The target was a polymerase beta nucleotidyltransferase domain-containing protein from an unclassified Oleiphilus.

Target sequence (possibly a single domain): MNLAPSNKTIDALKSLSLKEASRIELVWLYGSQANHTADCASDYDLAIALHKECNQADKFIQDLEYQWSNNLDQNISIVDINSVPVPLAYNIIDLGTPLYIGNDLRLHSEEQRIWSLWSEYAHEHQQHYP

Starting minibinder sequence: MKTLYEAYLDFLDDYAAAARGEEGALEKLEKSFKELKEFLPKTGNPKIIIAIGFLYRKLERGQAGSLSLILSYYELAAKFAREAVEEYYKNQ

Predicted structure:
């Protein structure tokens, strides 16, 4: 099987994530590139977990999207796992692929946080949808 | 007939063997975790059910990528399984 440019791009994203290890603890690939439904025009959808001390996270993420998109000549979208709606967060950790794990303990703490939030979300929806 | 506690102990033994790097231990651990998972709905605790379901899907899909991460997912499964056992028998 001849793997498309997406594998080369994924390797590059892993390397770029490592260069940002002082600010980024985790990176997931999700969406069409993670579930093998992508074509060559598809975006790379990334979610990240930042170190707790990161100031101006929104600006950092915007700058990172721009820099990585230009560096790789690809459409790169980046969201903060701590700022997305609960159903999306759960889909990211469940169906997504970790590209960069700076800390296994942080990975598991985010998973447990999101499982807890998902438990509350599913319970509320069952009550509202009998 | 195997109990939840016996399934939990079998799982822990298999995890310990896998953590020591014993040959064939990961295959046994996969089987004992699958058996354990079938007992866990008896707890009725949605957090445990969600966590164990997630862990099972991650390990079944082979998405962990490394032995270290695989074992860390099983370690987390052991923690939730212990909570399930404790909750189930607390109300006896």
């Amino acid at each position: 099987m001849n793997l498309a440019p997406s594998n080369k791009t994924i390797d590059a994203l892993k390397s770029l994530s490592l260069k940002e290890a002082s600010r980024i603890e985790l990176v997931w690939l999700y969406g069409s590139q993670a579930n093998h439904t992508a074509d060559c025009a598809s975006d790379y959808d990334l979610a990240i977990a930042l170190h707790k001390e990161c100031n101006q996270a929104d600006k950092f993420i915007q700058d990172l999207e721009y820099q990585w998109s230009n560096n790789l000549d690809q459409n790169i979208s980046i969201v903060d796992i701590n700022s997305v709606p609960v159903p999306l967060a759960y889909n990211i950790i469940d169906l997504g692929t970790p590209l960069y794990i700076g800390n296994d303990l942080r990975l598991h703490s985010e998973e447990q946080r999101i499982w807890s939030l998902w438990s509350e979300y599913a319970h509320e929806h069952q009550q509202h949808y009998p | 007939m195997k109990t939840l506690y016996e399934a939990y102990l079998d799982f822990l033994d298999d995890y310990a063997a896998a953590a020591r790097g014993e040959e064939g231990a990961l295959e046994k651990l996969e089987k004992s975790f699958k058996e354990l998972k079938e007992f866990l709905p008896k707890t009725g605790n949605p957090k445990i059910i969600i966590a164990i379901g997630f862990l099972y899907r991650k390990l079944e899909r082979g998405q962990a990528g490394s032995l270290s991460l695989i074992l860390s997912y099983y370690e987390l499964a052991a923690k939730f399984a212990r909570e399930a056992v404790e909750e189930y028998y607390k109300n006896q």

All structures and binding effects described here were computed rather than measured, and the predictions may be mistaken.

## Design 1: positions 15 and 53

Phenylalanine in place of the binder's Tyr15 and serine in place of Gly53 gave a large predicted loss against the starting design, which was the initial reference. The complex could no longer be modelled with confidence. Neither Tyr15 in helix 1 nor Gly53 in helix 3 had made steady contact with the target, so the contacts did not explain the result.

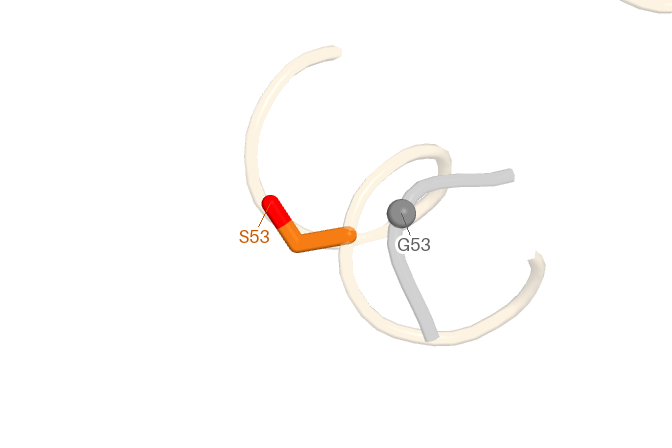
Serine in place of Gly53, with the old side chain gray and the new one orange; target residues, blue in close-ups, are too distant to be drawn here. Dashes in these pictures mark polar contacts in a single prediction; a bond that most other predictions lack is treated as absent in the text.

## Design 2: positions 47 and 55

With glutamate in place of Lys47 and phenylalanine in place of Leu55, predicted binding was much weaker, and no reliable pose emerged. In binder helix 3, Lys47 had only grazed the target's Ser116 and Ser119, while Leu55 had packed against its Trp115. Either the charge reversal or the bulkier ring could have been responsible.

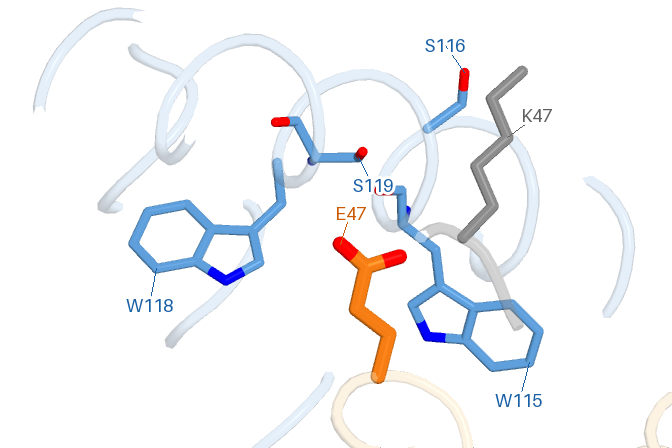
Glutamate in place of Lys47, overlaid on the reference pose, with target Trp115, Ser116, Trp118 and Ser119.

## Design 3: position 58

Proline in place of Lys58 was predicted to be strongly deleterious. From helix 3, the lysine had hydrogen-bonded to the target backbone at Ile93, Asp94 and Gly96, where a helix gives way to a loop. Proline cannot donate such bonds and tends to distort a helix from within, which may explain why the binder's placement became uncertain.

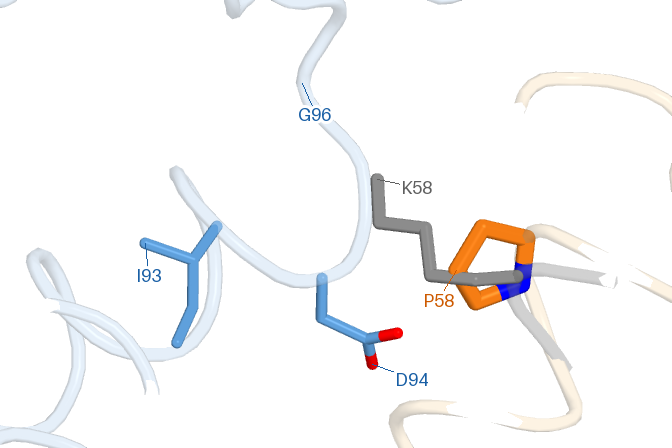
Proline in place of Lys58, overlaid on the reference pose, with target Ile93, Asp94 and Gly96.

## Design 4: positions 58 and 73

Leucine in place of Lys58, together with phenylalanine in place of Tyr73, produced a large predicted loss and no dependable model of the complex. Tyr73, in binder helix 4, had packed against the target's His108 and Glu111 and hydrogen-bonded to the latter. Phenylalanine lacked the hydroxyl for that bond, and leucine lacked the lysine's amino group, but the two effects could not be separated.

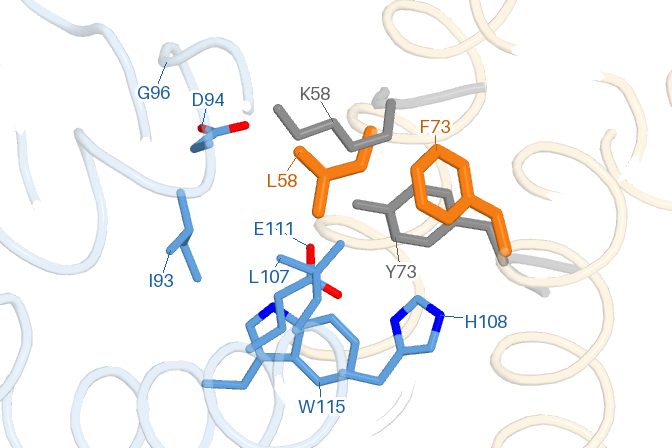
Leucine in place of Lys58 and phenylalanine in place of Tyr73, overlaid on the reference pose, with target Ile93, Asp94, Gly96, Leu107, His108, Glu111 and Trp115.

## Design 5: position 57

Predicted binding was far weaker with leucine in place of Arg57. This helix 3 arginine had formed a hydrogen bond to the target's Tyr90 and a salt bridge with its Asp94. Leucine could supply neither, and the lack of a convincing pose suggested that these polar links helped to locate the binder.

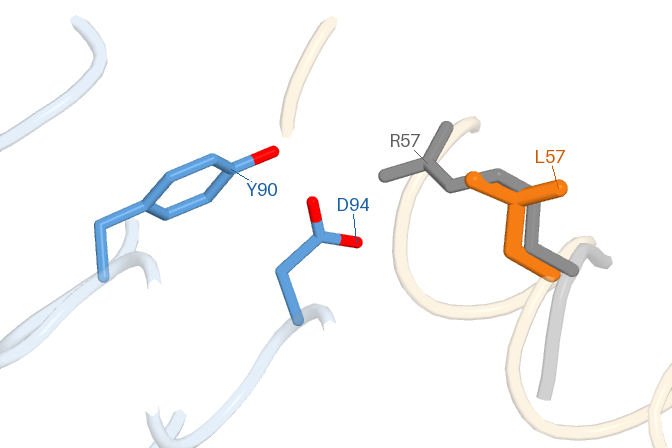
Leucine in place of Arg57, with target Tyr90 and Asp94.

## Design 6: position 76

Tyrosine in place of Leu76 was predicted to be deleterious. From helix 4, the leucine had rested against the target's His108 and Trp115. The tyrosine kept the His108 contact but packed on Gln112 instead of Trp115, apparently a poor exchange for nonpolar contact with the broad indole ring.

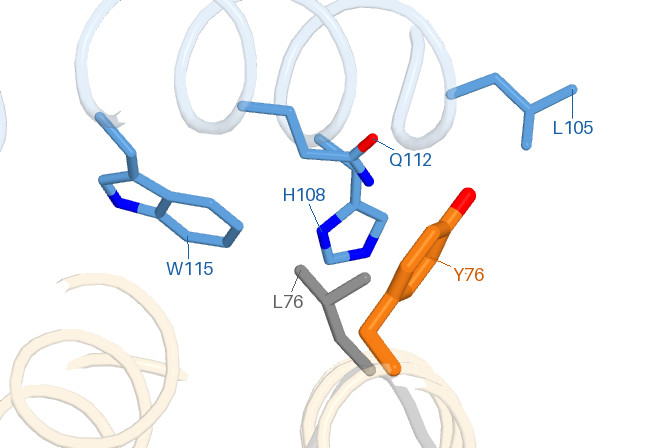
Tyrosine in place of Leu76, with target Leu105, His108, Gln112 and Trp115.

## Design 7: position 58

A large predicted loss followed from glutamate in place of Lys58, and the binding mode was left unresolved. A carboxylate cannot donate hydrogen bonds to backbone carbonyls and might also be repelled by the target's Asp94. All the replacements at this position had removed a positively charged donor, which was plausibly their shared defect.

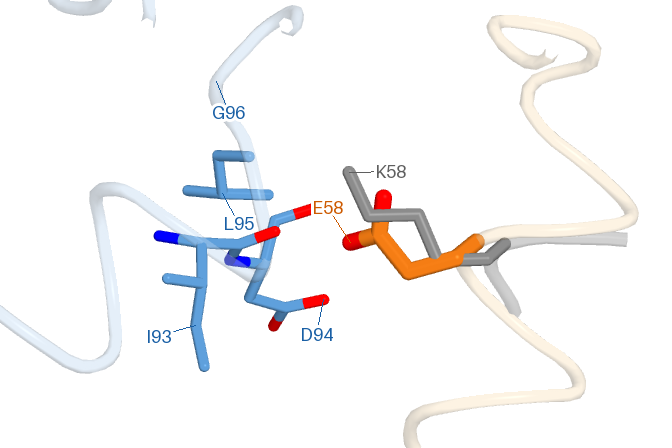
Glutamate in place of Lys58, overlaid on the reference pose, with target Ile93, Asp94, Leu95 and Gly96.

## Design 8: position 47

Methionine in place of Lys47 made predicted binding much weaker, with no well-defined complex. The lysine's marginal contact with the target's Ser116 and Ser119 did not account for so large an effect. Both swaps at this position removed a positive charge, so that charge may have mattered.

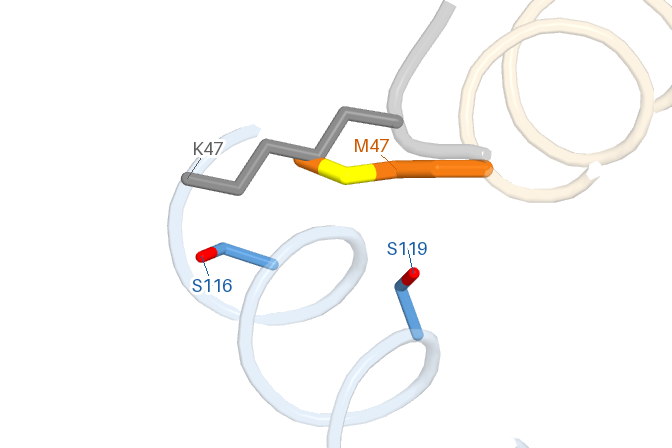
Methionine in place of Lys47, with target Ser116 and Ser119.

## Design 9: position 46

Isoleucine in place of Pro46 was predicted to be highly deleterious, and the binder could not be placed reliably. The proline, at the beginning of helix 3, had only brushed the target's Ser119. Proline often suits the first turn of a helix, so its contribution may have been to the binder's local shape.

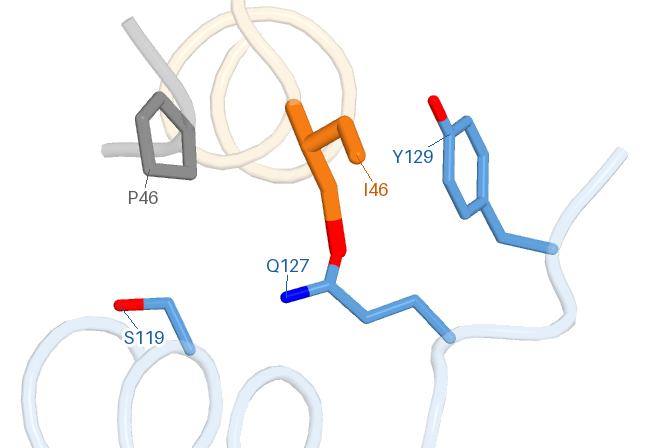
Isoleucine in place of Pro46, with target Ser119, Gln127 and Tyr129.

## Design 10: position 61

With tyrosine in place of Arg61, predicted binding was weaker. From helix 3, the arginine had engaged the target's Asp94 through both a salt bridge and a hydrogen bond to its backbone. The tyrosine made no lasting target contact, which suggested that this site called for a long, positively charged side chain.

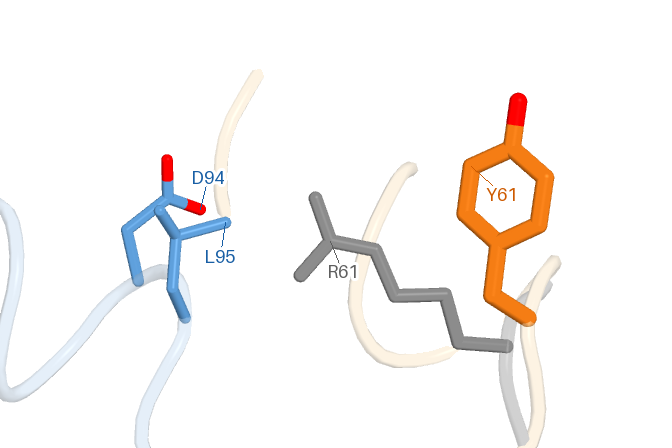
Tyrosine in place of Arg61, with target Asp94 and Leu95.

## Design 11: positions 54 and 73

Histidine in place of Phe54 and arginine in place of Tyr73 brought a large predicted loss, leaving no trustworthy pose. Phe54, in helix 3, had packed against Ile93, Asp94, Glu111 and Trp115, spanning two target helices. A smaller, more polar ring may have filled that space poorly, or arginine may have failed to reproduce the tyrosine's packing on target His108 and Glu111.

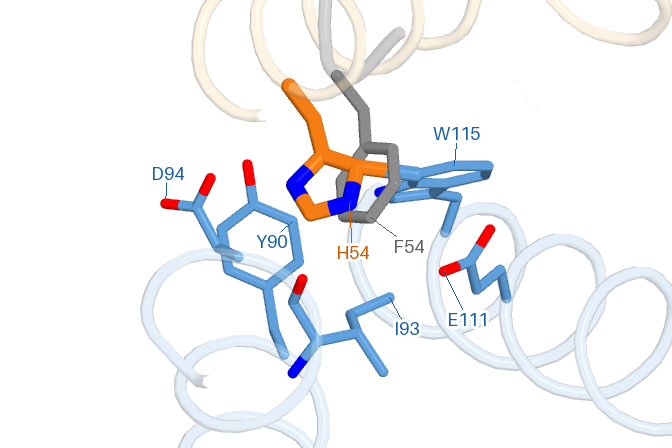
Histidine in place of Phe54, with target Tyr90, Ile93, Asp94, Glu111 and Trp115.

## Design 12: position 51

Methionine in place of Ala51 left predicted binding far weaker and the arrangement of the two chains in doubt. The alanine, in helix 3, had lain directly against the target's Trp115. A long side chain probably did not fit where a methyl group had already reached the ring.

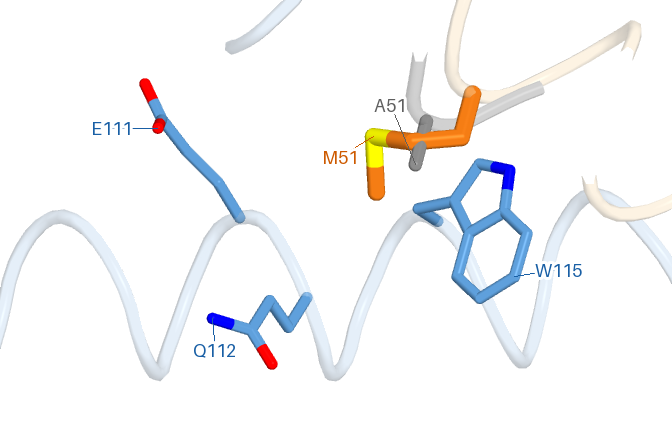
Methionine in place of Ala51, with target Glu111, Gln112 and Trp115.

## Design 13: positions 73 and 80

The combination of tryptophan in place of Tyr73 and tyrosine in place of Phe80 was predicted to be strongly deleterious and yielded no credible pose. Phe80, in helix 4, had packed against the target's Gln112 and Trp115, where an added hydroxyl might be poorly accommodated. Every replacement of Tyr73 had removed the hydroxyl that bonded to target Glu111, although none was tested alone.

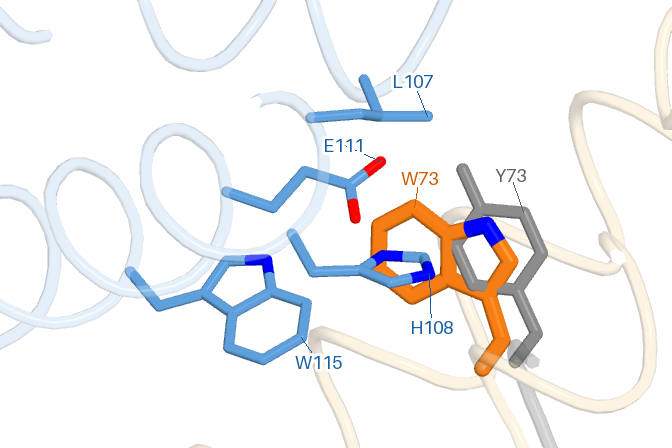
Tryptophan in place of Tyr73, overlaid on the reference pose, with target Leu107, His108, Glu111 and Trp115.

## Design 14: positions 57 and 69

Phenylalanine in place of both Arg57 and Leu69 gave a large predicted loss, and the docking was uncertain. Leu69, in helix 4, had lightly touched the target's Ile101, Asp104, Leu107 and His108. As in design 5, the arginine's bonds to target Tyr90 and Asp94 were forfeited. That may have been sufficient, so little could be inferred about position 69.

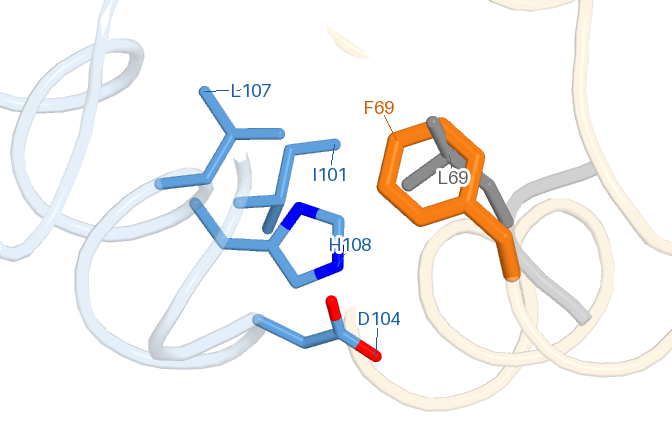
Phenylalanine in place of Leu69, with target Ile101, Asp104, Leu107 and His108.

## Design 15: position 51

Proline in place of Ala51 was predicted to be beneficial, and this design became the reference. Like alanine, proline packed against the target's Trp115, and elsewhere the binder's Leu69 now packed against target Leu107. Unlike the long methionine, the compact ring may have added nonpolar surface without crowding the indole. It may also have adjusted helix 3 and the seating of the binder.

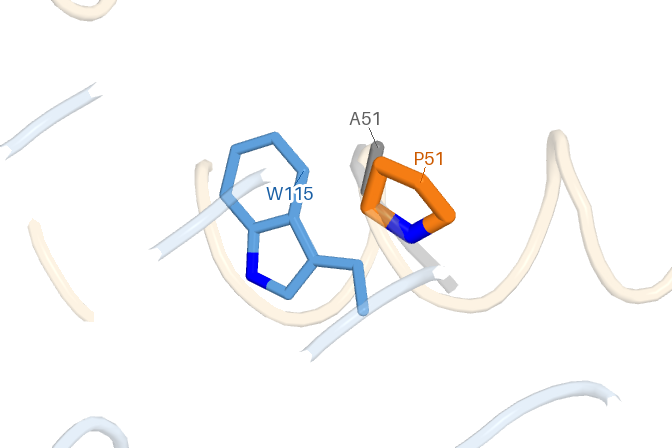
Proline in place of Ala51, with target Trp115.

## Design 16: positions 51 and 72

Against the new reference, glutamate in place of Pro51 and histidine in place of Ser72 made predicted binding much weaker, and no secure pose was found. Glutamate put a longer, charged group where proline had met the target's Trp115. In helix 4, Ser72 had both hydrogen-bonded to and packed against target His108, and histidine may have been too large there. Either swap could have caused the loss.

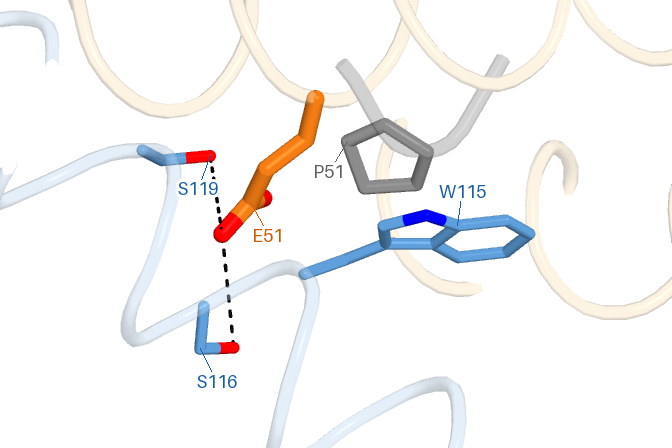
Glutamate in place of Pro51, with target Trp115, Ser116 and Ser119.

## Design 17: positions 55 and 70

Isoleucine in place of Leu55 and valine in place of Ile70 gave a predicted gain over the Pro51 reference, and both were retained. Ile55 packed against the target's Trp115 as leucine had, while position 70, in helix 4, had no steady target contact before or after. The binder's Ser72 ceased packing against target His108 but kept its hydrogen bond. These contacts did not explain the gain, and neither swap could be credited individually.

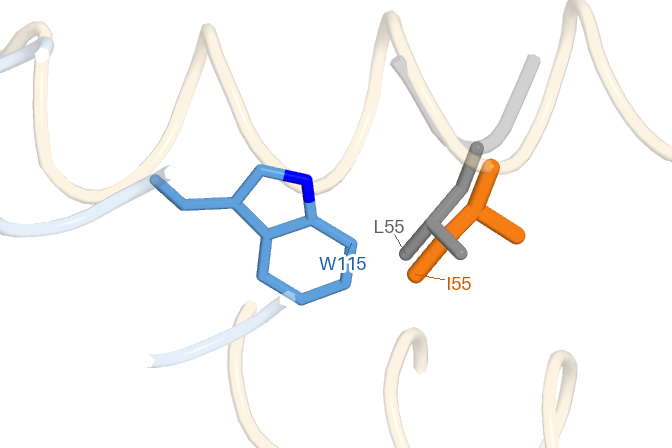
Isoleucine in place of Leu55, with target Trp115.

## Final design and target preferences

Design 17, carrying Pro51, Ile55 and Val70, was the best overall. Its predicted binding was much stronger than that of the starting design, and its interface was modelled with confidence.

Final sequence: MKTLYEAYLDFLDDYAAAARGEEGALEKLEKSFKELKEFLPKTGNPKIIIPIGFIYRKLERGQAGSLSLVLSYYELAAKFAREAVEEYYKNQ

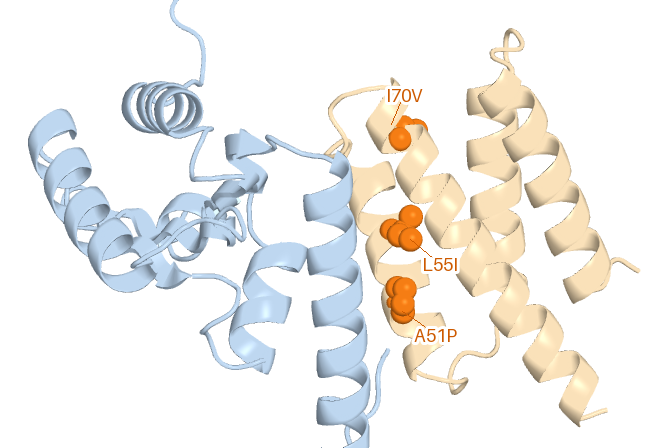
The final complex, with the target pale blue, the binder pale orange and side chains that differ from the start as orange spheres.

The predictions favored a close nonpolar fit around the target's Trp115, supplied by the binder's Ile50, Pro51, Phe54, Ile55, Leu76 and Phe80. Position 51 was best served by a compact side chain and position 76 by leucine rather than tyrosine. Ile50 also reached target Tyr90, Trp118 and Ser119, and Phe54 bridged to Ile93, Asp94 and Glu111.

Around the target's Asp94, the predictions favored long, positively charged hydrogen-bond donors. The binder's Arg57 and Arg61 formed salt bridges with it, and in the final model Lys58 bonded to the backbone of target Ile93. On binder helix 4, Ser72 and Tyr73 hydrogen-bonded to target His108 and Glu111, respectively, and Leu69 packed against Leu107, although no single swap tested these three binder residues.

The predictions disfavored longer or bulkier side chains beside target Trp115 and removal of the positive charge at binder positions 57, 58 or 61. They also favored keeping Lys47, despite its sparse contacts, and Pro46, whose backbone hydrogen-bonded to target Ser119 in the final model.